A minibinder against the signal recognition particle 19 kDa protein

How does a small helical protein cover a surface where oily side chains lie among positive charges? That was the problem posed by the signal recognition particle 19 kDa protein from an unclassified Candidatus Bathyarchaeota. Its largely helical site mixed leucines and isoleucines with arginines and lysines, whose long hydrocarbon stems can be buried but whose charged tips need water or a polar partner.

The target sequence was: MRKRKGMCVVWPVYFDLNESRKLRRVPKELAITSPKLEEICRALDILGLRYEVVSGAAHPSRHWEKTGYLLVEKREPKEQLMRKIASLLKRIKARARRKV

The starting binder, 82 residues long, was: QYNIELALDIFALRLRKKYSKKAIKEMRKEFKKILERFRKGEIDYDEMNALMLKYLIEKQGLSKKAAQKVVDVMWDAMIDAQ

Computed backbone of the complex, before any changes:
Amino acid sequence: MRKRKGMCVVWPVYFDLNESRKLRRVPKELAITSPKLEEICRALDILGLRYEVVSGAAHPSRHWEKTGYLLVEKREPKEQLMRKIASLLKRIKARARRKV
Amino acid sequence: QYNIELALDIFALRLRKKYSKKAIKEMRKEFKKILERFRKGEIDYDEMNALMLKYLIEKQGLSKKAAQKVVDVMWDAMIDAQ
């Protein structure tokens, strides 16, 4: 039996505490304020997942914000992947605040 | 591949004032195995945290509070090793 590996799209708004559930893909307890693409890339590097950065793109629902997005190697269901990324984003964000 | 060894070096360095060299060496060895499984996708983030805490409590005899502090040192080391 062969499993099909694919890439999934990951937008920064998926992790944004201030976004509605239409755009946020994680529970509020896993969300952060102002998620940045660079922070998501750092989380993916720690997870050891392959990804491609697509710069200059805007999510259709936020066409004025050209945050870009990521195409991420999917080894597990998208919901599990989003939870893994979100948990690391929270830790990464907490450490950035300590430097200030 | 990124910096598992660097992260483990930072982790070990940060624990030296609280734990013996023997305990730190054993923690490093076990955490390396767990991190490699996590990176390979064999276990997820929740499973990795649970395995680390279980090891520290059951094999190193740490309280839950102390074990969590050690795990936090490991995660911070991974972030800093980037």

Every structure and every effect on binding described here came from computation, and none from an experiment. Each mutant was compared with the parent, meaning the best design up to that point, and all swaps were made in the binder.

1. The first mutant, I79V, shortened a side chain in the binder's fourth helix. The isoleucine had nestled among target I46, R91, I92 and R95, with its backbone hydrogen-bonded to target R42. The modelled interface deteriorated, and the mutant could not be placed reliably on the target. In this parent, the extra carbon of isoleucine may have helped to hold the binder in position.

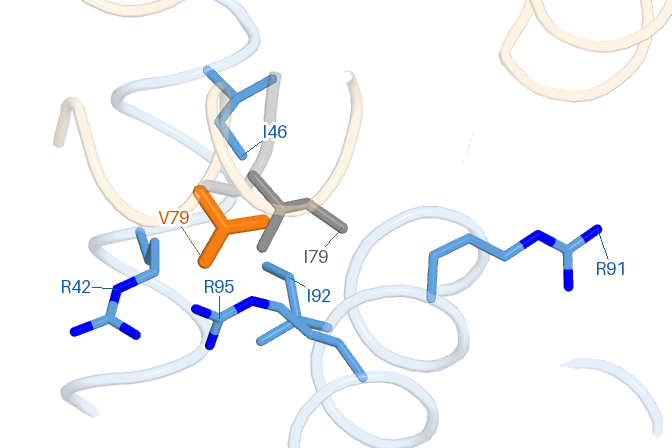
Binder swap I79V beside target R42, I46, R91, I92 and R95, with the old side chain gray, the new one orange and target residues blue. The close-ups each come from a single predicted structure, whose polar contacts are dashed; the description keeps to bonds found in a majority of the models.

2. Next came K40Q/D44E/D76H. Binder K40 had made no lasting contact, D44 had grazed target K84, and D76 had formed salt bridges with target R91 and R95. Here too the modelled interface deteriorated, leaving no trustworthy arrangement to inspect. Removing the acid beside those arginines was a plausible cause, although the swaps could not be judged separately.

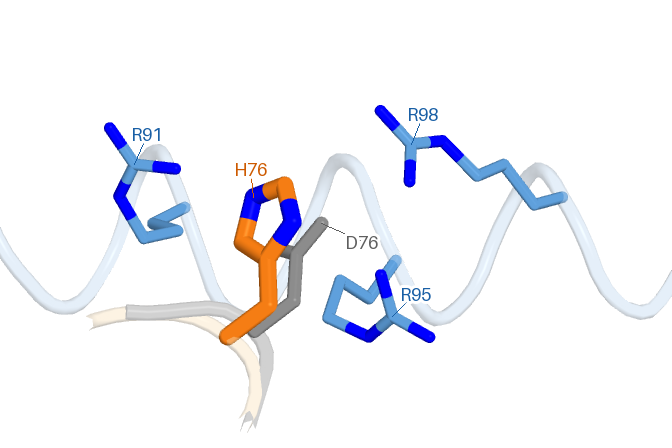
D76H, with the mutant laid onto the parent's pose, near target R91, R95 and R98.

3. F38R put a charge in the second helix, where the phenylalanine had rested against target L47. The modelled interface was essentially unchanged, so the parent stayed. The arginine hydrogen-bonded to the backbone of target L47 but also approached the positive charge of target R75, and gains and costs may have cancelled.

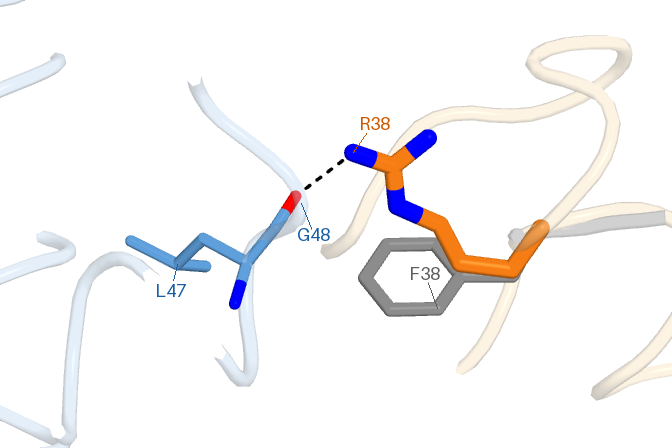
F38R, with the old binder laid onto the new pose, beside target L47 and G48.

4. D72N turned an acid in the fourth helix into its neutral amide. The aspartate had formed a salt bridge with target R91. The modelled interface improved greatly, and this mutant became the parent. The asparagine simply lay against target R91, so the contacts alone did not explain the gain. One possibility was that an amide cost less to withdraw from water than a carboxylate, a price that a salt bridge does not always repay.

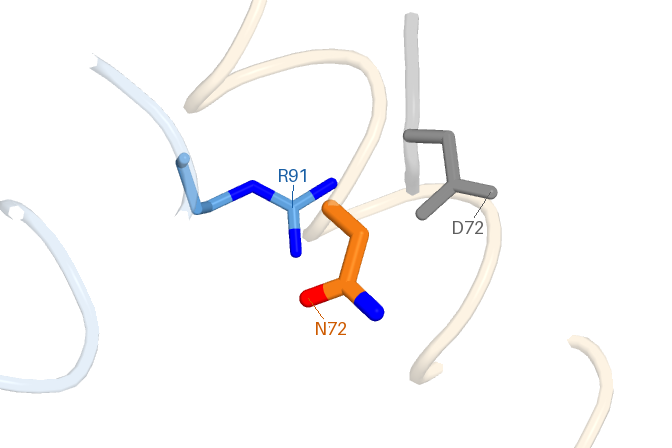
D72N next to target R91.

5. Q82F changed the binder's last residue, which had touched target R42 and I46 and hydrogen-bonded to the backbone and side chain of that arginine. The modelled interface improved, and the swap was carried forward. The ring settled against target D45 and I46 as the binder shifted. Binder R39 gained a hydrogen bond to the backbone of target I46, binder Y45 moved from target L47 and K84 to S87 and L88, and binder D46 drew away from the like charge of target E76. The benefit may have come from this whole rearrangement.

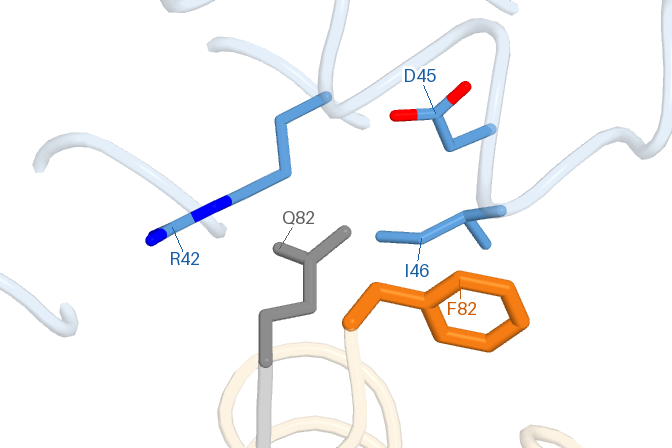
Q82F beside target R42, D45 and I46.

6. W75I replaced a large ring in the fourth helix that had leaned on target L88 and R91. With this swap the modelled interface deteriorated. Isoleucine only brushed those residues, and the binder moved, losing hydrogen bonds from its R39 to the backbone of target I46 and from its Y45 to target R91. The bulk of tryptophan probably supported this particular parent's pose.

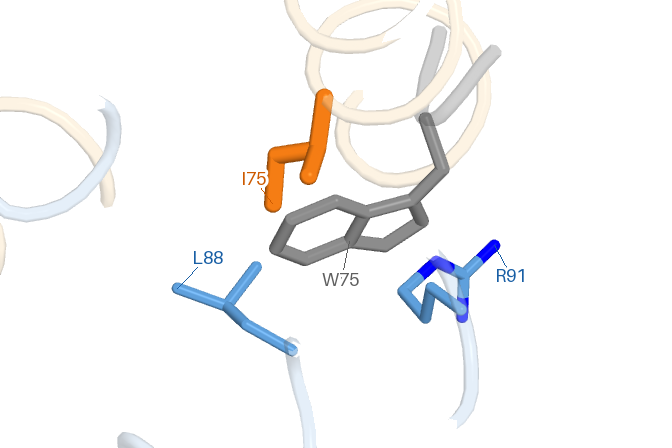
W75I facing target L88 and R91.

7. In D76Q, a longer, neutral side chain replaced the aspartate, which in this parent had been paired with target R95 and R98. The modelled interface deteriorated sharply, and no dependable pose emerged. Because this swap came alone, it suggested that the acid's charge, perhaps together with its short reach, mattered among these arginines.

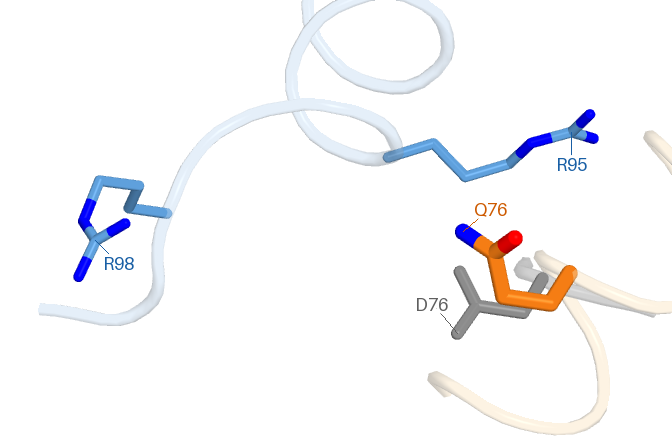
D76Q near target R95 and R98.

8. Q1H altered the binder's first residue, which had no persistent contact with the target. The modelled interface held steady and the parent was retained. Histidine found no partner either, which probably explained the indifference.

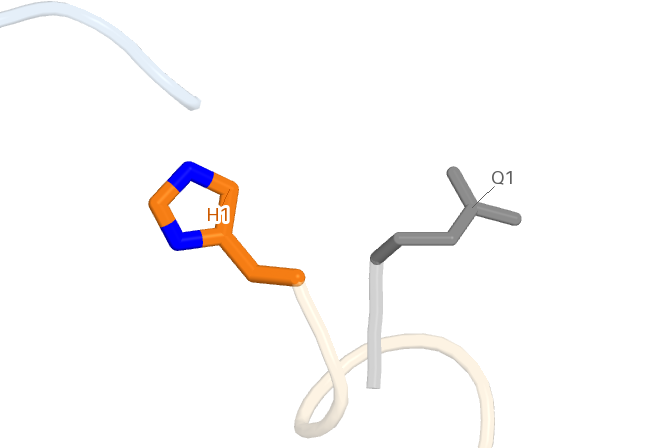
Q1H, with no target residue close enough to be drawn.

9. F38H introduced a smaller, polar ring. In this parent the phenylalanine had touched target L47 and K84, with a hydrogen bond from its backbone to that lysine. There was little change in the modelled interface, and the swap was not kept. Histidine bonded to the backbone of target L47, while the binder shifted and its R39 lost the bond to target I46. One set of contacts had apparently been traded for another of similar worth.

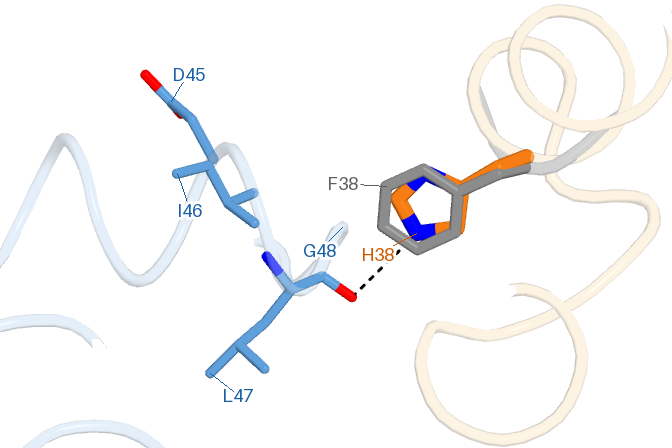
F38H, with the old binder laid onto the new pose, beside target D45, I46, L47 and G48.

10. F82R exchanged the terminal ring, which had covered target D45 and I46, for a positively charged side chain. A large deterioration of the modelled interface followed. In the shifted pose, the new arginine lay against target R42, and binder D46 again neared target E76. Repulsion between like charges was a likely reason, along with the loss of the ring's contacts.

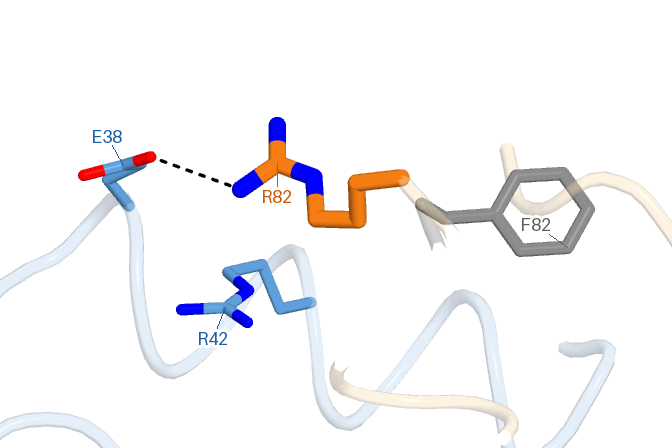
F82R, with the old binder laid onto the new pose, near target E38 and R42.

11. The next mutant was I43A/D76P/I79V. The backbone of binder I43, in a loop, had hydrogen-bonded to target K84. Binder D76 had paired with target R95 and R98, and binder I79 had sat against target R91, I92 and R95. The modelled interface deteriorated severely, and the binder's placement became uncertain. Proline removed the acid and could also have distorted the fourth helix, making it a natural suspect, though its effect was not isolated.

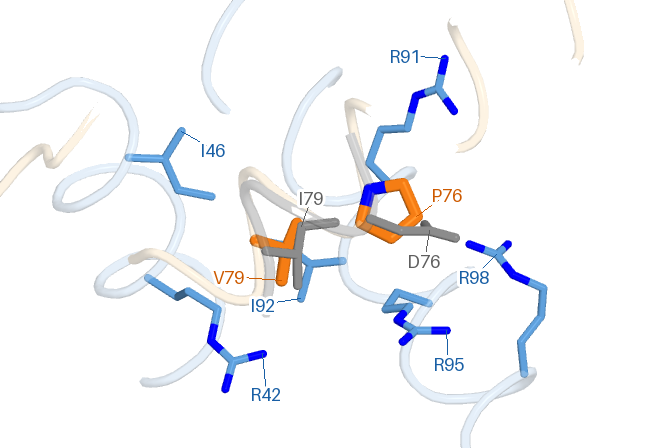
I79V and D76P, with the mutant laid onto the parent's pose, among target R42, I46, R91, I92, R95 and R98.

12. F38H/W75I/F82Q changed three aromatic residues together. Binder F38 had contacted target L47 and K84, W75 had met target L88 and R91, and F82 had met target D45 and I46. The modelled interface improved, and all three swaps passed into the new parent. Histidine bonded to the backbone of target L47, isoleucine only skimmed target L88 and R91, and glutamine regained its hydrogen bonds to target R42. The pose shifted too, bringing the backbone of binder Q1 to target D45, and binder Y2 and Y45 onto target I46. Since F38H alone had been neutral and W75I alone unfavorable, the swaps seemed to depend on one another, and none could take the credit.

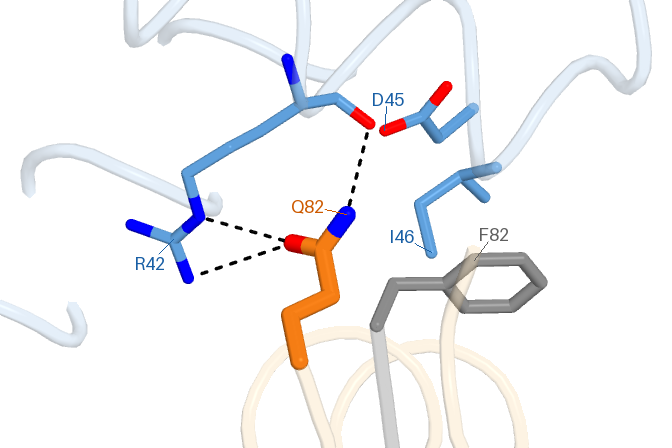
F82Q beside target R42, D45 and I46.

13. V73A trimmed a fourth-helix residue that had not engaged the target in any sustained way. It left the modelled interface much as it was, and the parent stood. Alanine likewise made no lasting contact, so this side chain probably contributed little to the interface.

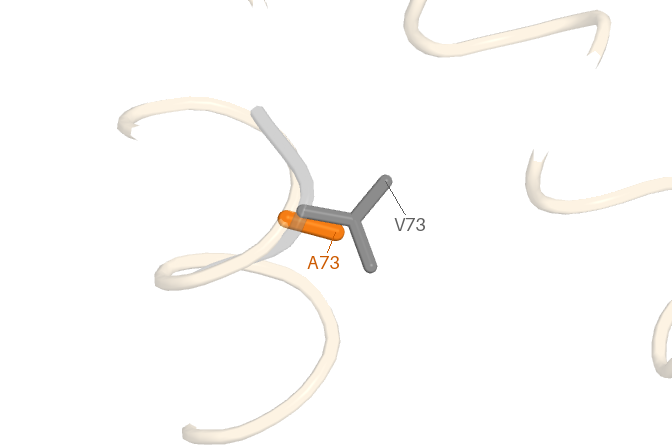
V73A, with no target residue near enough to be shown.

14. Y45F removed the hydroxyl from a third-helix tyrosine that had lain across target I46, L47 and L88. The modelled interface neither improved nor deteriorated appreciably, and tyrosine stayed. Phenylalanine covered the same residues, although binder Y2 lost touch with target I46. The ring, more than its hydroxyl, appeared to be what suited this oily patch.

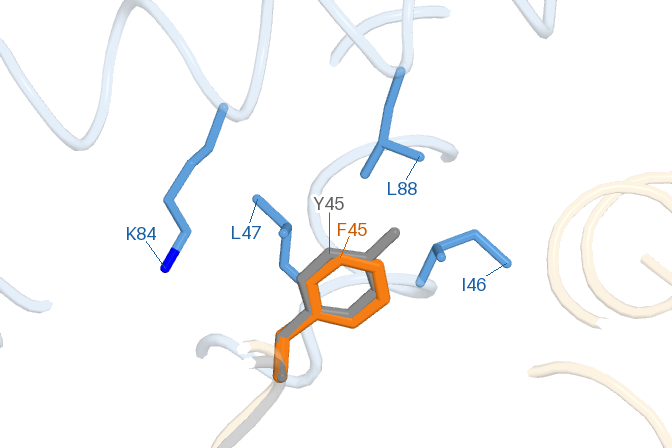
Y45F facing target I46, L47, K84 and L88.

15. Q1N/Y2K/Q82L changed both ends of the binder. The backbone of Q1 had bonded to target D45, Y2 had touched target I46, and Q82 had rested on target R42 and I46 while hydrogen-bonding to that arginine. The modelled interface deteriorated greatly. The first two residues disengaged, and leucine kept the glutamine's neighbors without its hydrogen bonds. Losses at either end, or at both, could have been responsible.

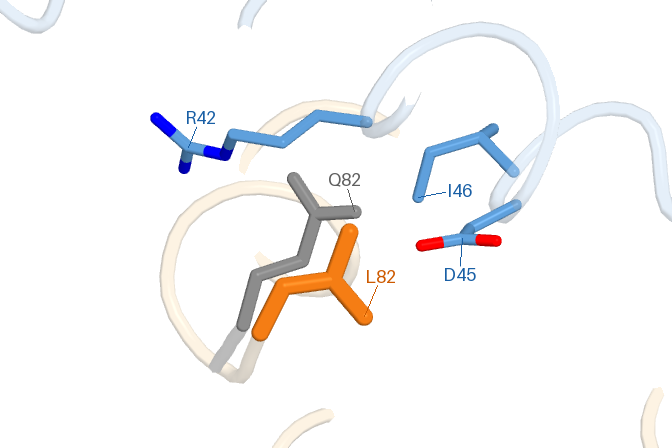
Q82L beside target R42, D45 and I46.

16. Y45W enlarged the ring that had spanned target I46, L47 and L88. The modelled interface came out about level with that of the parent, which was kept. Tryptophan preserved those contacts and also reached target K84. With three different aromatics faring alike, the patch seemed to accept a broad nonpolar face without demanding an exact shape.

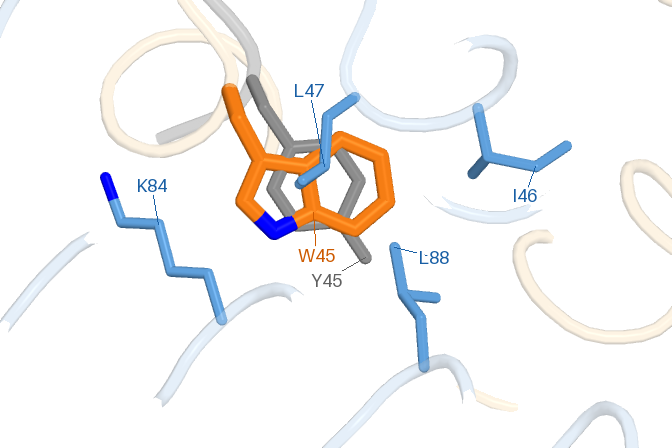
Y45W facing target I46, L47, K84 and L88.

17. Then came D46E/D76N/I79N. Binder D46, in the third helix, had paired with target K84 while lying near target E76. Binder D76 had formed salt bridges with target R91 and R95, and binder I79 had fitted among target I46, R91, I92 and R95, its backbone bonded to target R42. The modelled interface deteriorated steeply, with no credible pose remaining. Losing a charge and making an oily contact polar could each have hurt, but the three swaps were not separated.

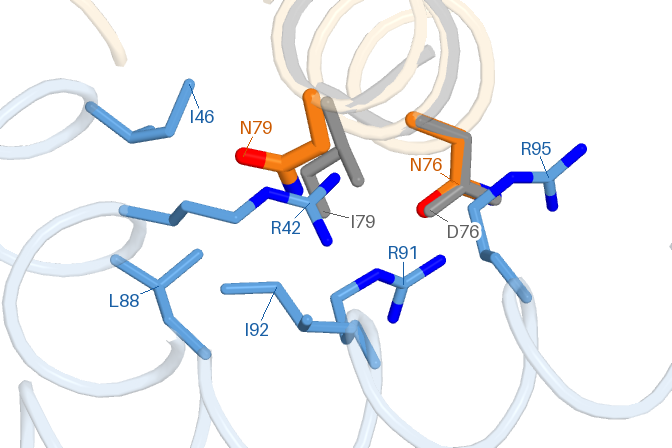
I79N and D76N, with the mutant laid onto the parent's pose, among target R42, I46, L88, R91, I92 and R95.

18. D80S replaced a fourth-helix acid that had lain against target R95 in a salt bridge. The modelled interface was about the same, and the parent remained. Serine hydrogen-bonded to the same arginine, which may have sufficed with binder D76 still supplying a negative charge nearby.

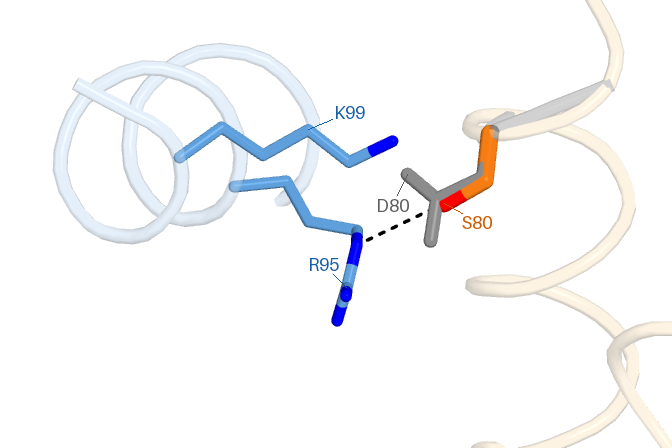
D80S near target R95 and K99.

19. I79V was now made in the current parent, where the isoleucine had again contacted target I46, R91, I92 and R95 and bonded through its backbone to target R42. The modelled interface showed no real change, and isoleucine was retained. Valine kept the backbone bond and the contacts with target I92 and R95. Meanwhile binder N72 gained a hydrogen bond to target R91, and binder I75 closed against that arginine. These neighbors, both different in the starting design, may have compensated for a shortening that had been costly there.

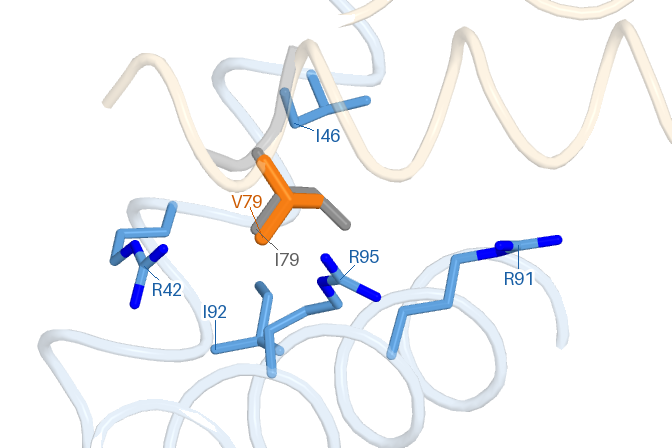
I79V among target R42, I46, R91, I92 and R95.

The best design overall was mutant 12, which differed from the start by F38H/D72N/W75I, position 82 having returned to glutamine. Its modelled interface was greatly improved over the starting one and was predicted with confidence.

Its sequence was: QYNIELALDIFALRLRKKYSKKAIKEMRKEFKKILERHRKGEIDYDEMNALMLKYLIEKQGLSKKAAQKVVNVMIDAMIDAQ

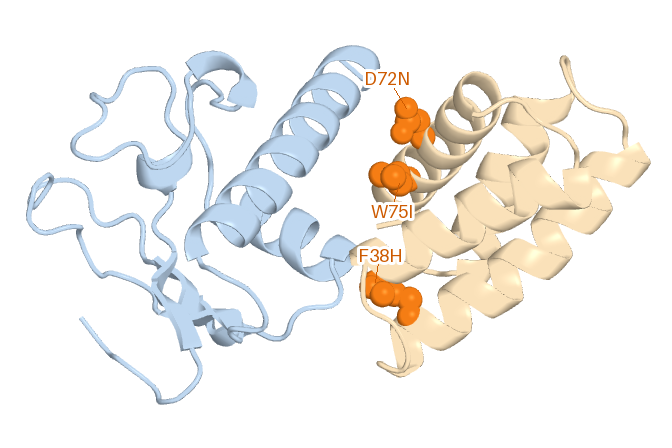
The whole final complex, with the target pale blue, the binder pale orange and the side chains that differ from the start as orange spheres.

So what did this target want from a binder? The predictions favored a fourth helix that met the target's arginines with selectively placed charge. Binder position 76 called for aspartate, facing target R91 and R95 in the best design, and every mutant that replaced it fared worse. At binder position 72, however, neutral asparagine was strongly preferred to aspartate, and at 80 serine did about as well as the acid. Binder position 79 suited a branched, nonpolar side chain against target I92 and the neighboring arginines, with isoleucine safer than valine.

Elsewhere, the predictions were equally content with tyrosine, phenylalanine or tryptophan at binder position 45, over target I46, L47 and L88. Binder position 38 could offer target L47 either a nonpolar contact or a hydrogen bond to its backbone. Binder positions 38, 75 and 82 were best chosen together: phenylalanine at 82 was favored alongside F38 and W75, but glutamine, bonded to target R42, ranked higher still alongside H38 and I75. The predictions argued against placing a positive side chain beside target R42, against giving up the acid at binder position 76, and against assuming that a swap would behave the same way in a different parent.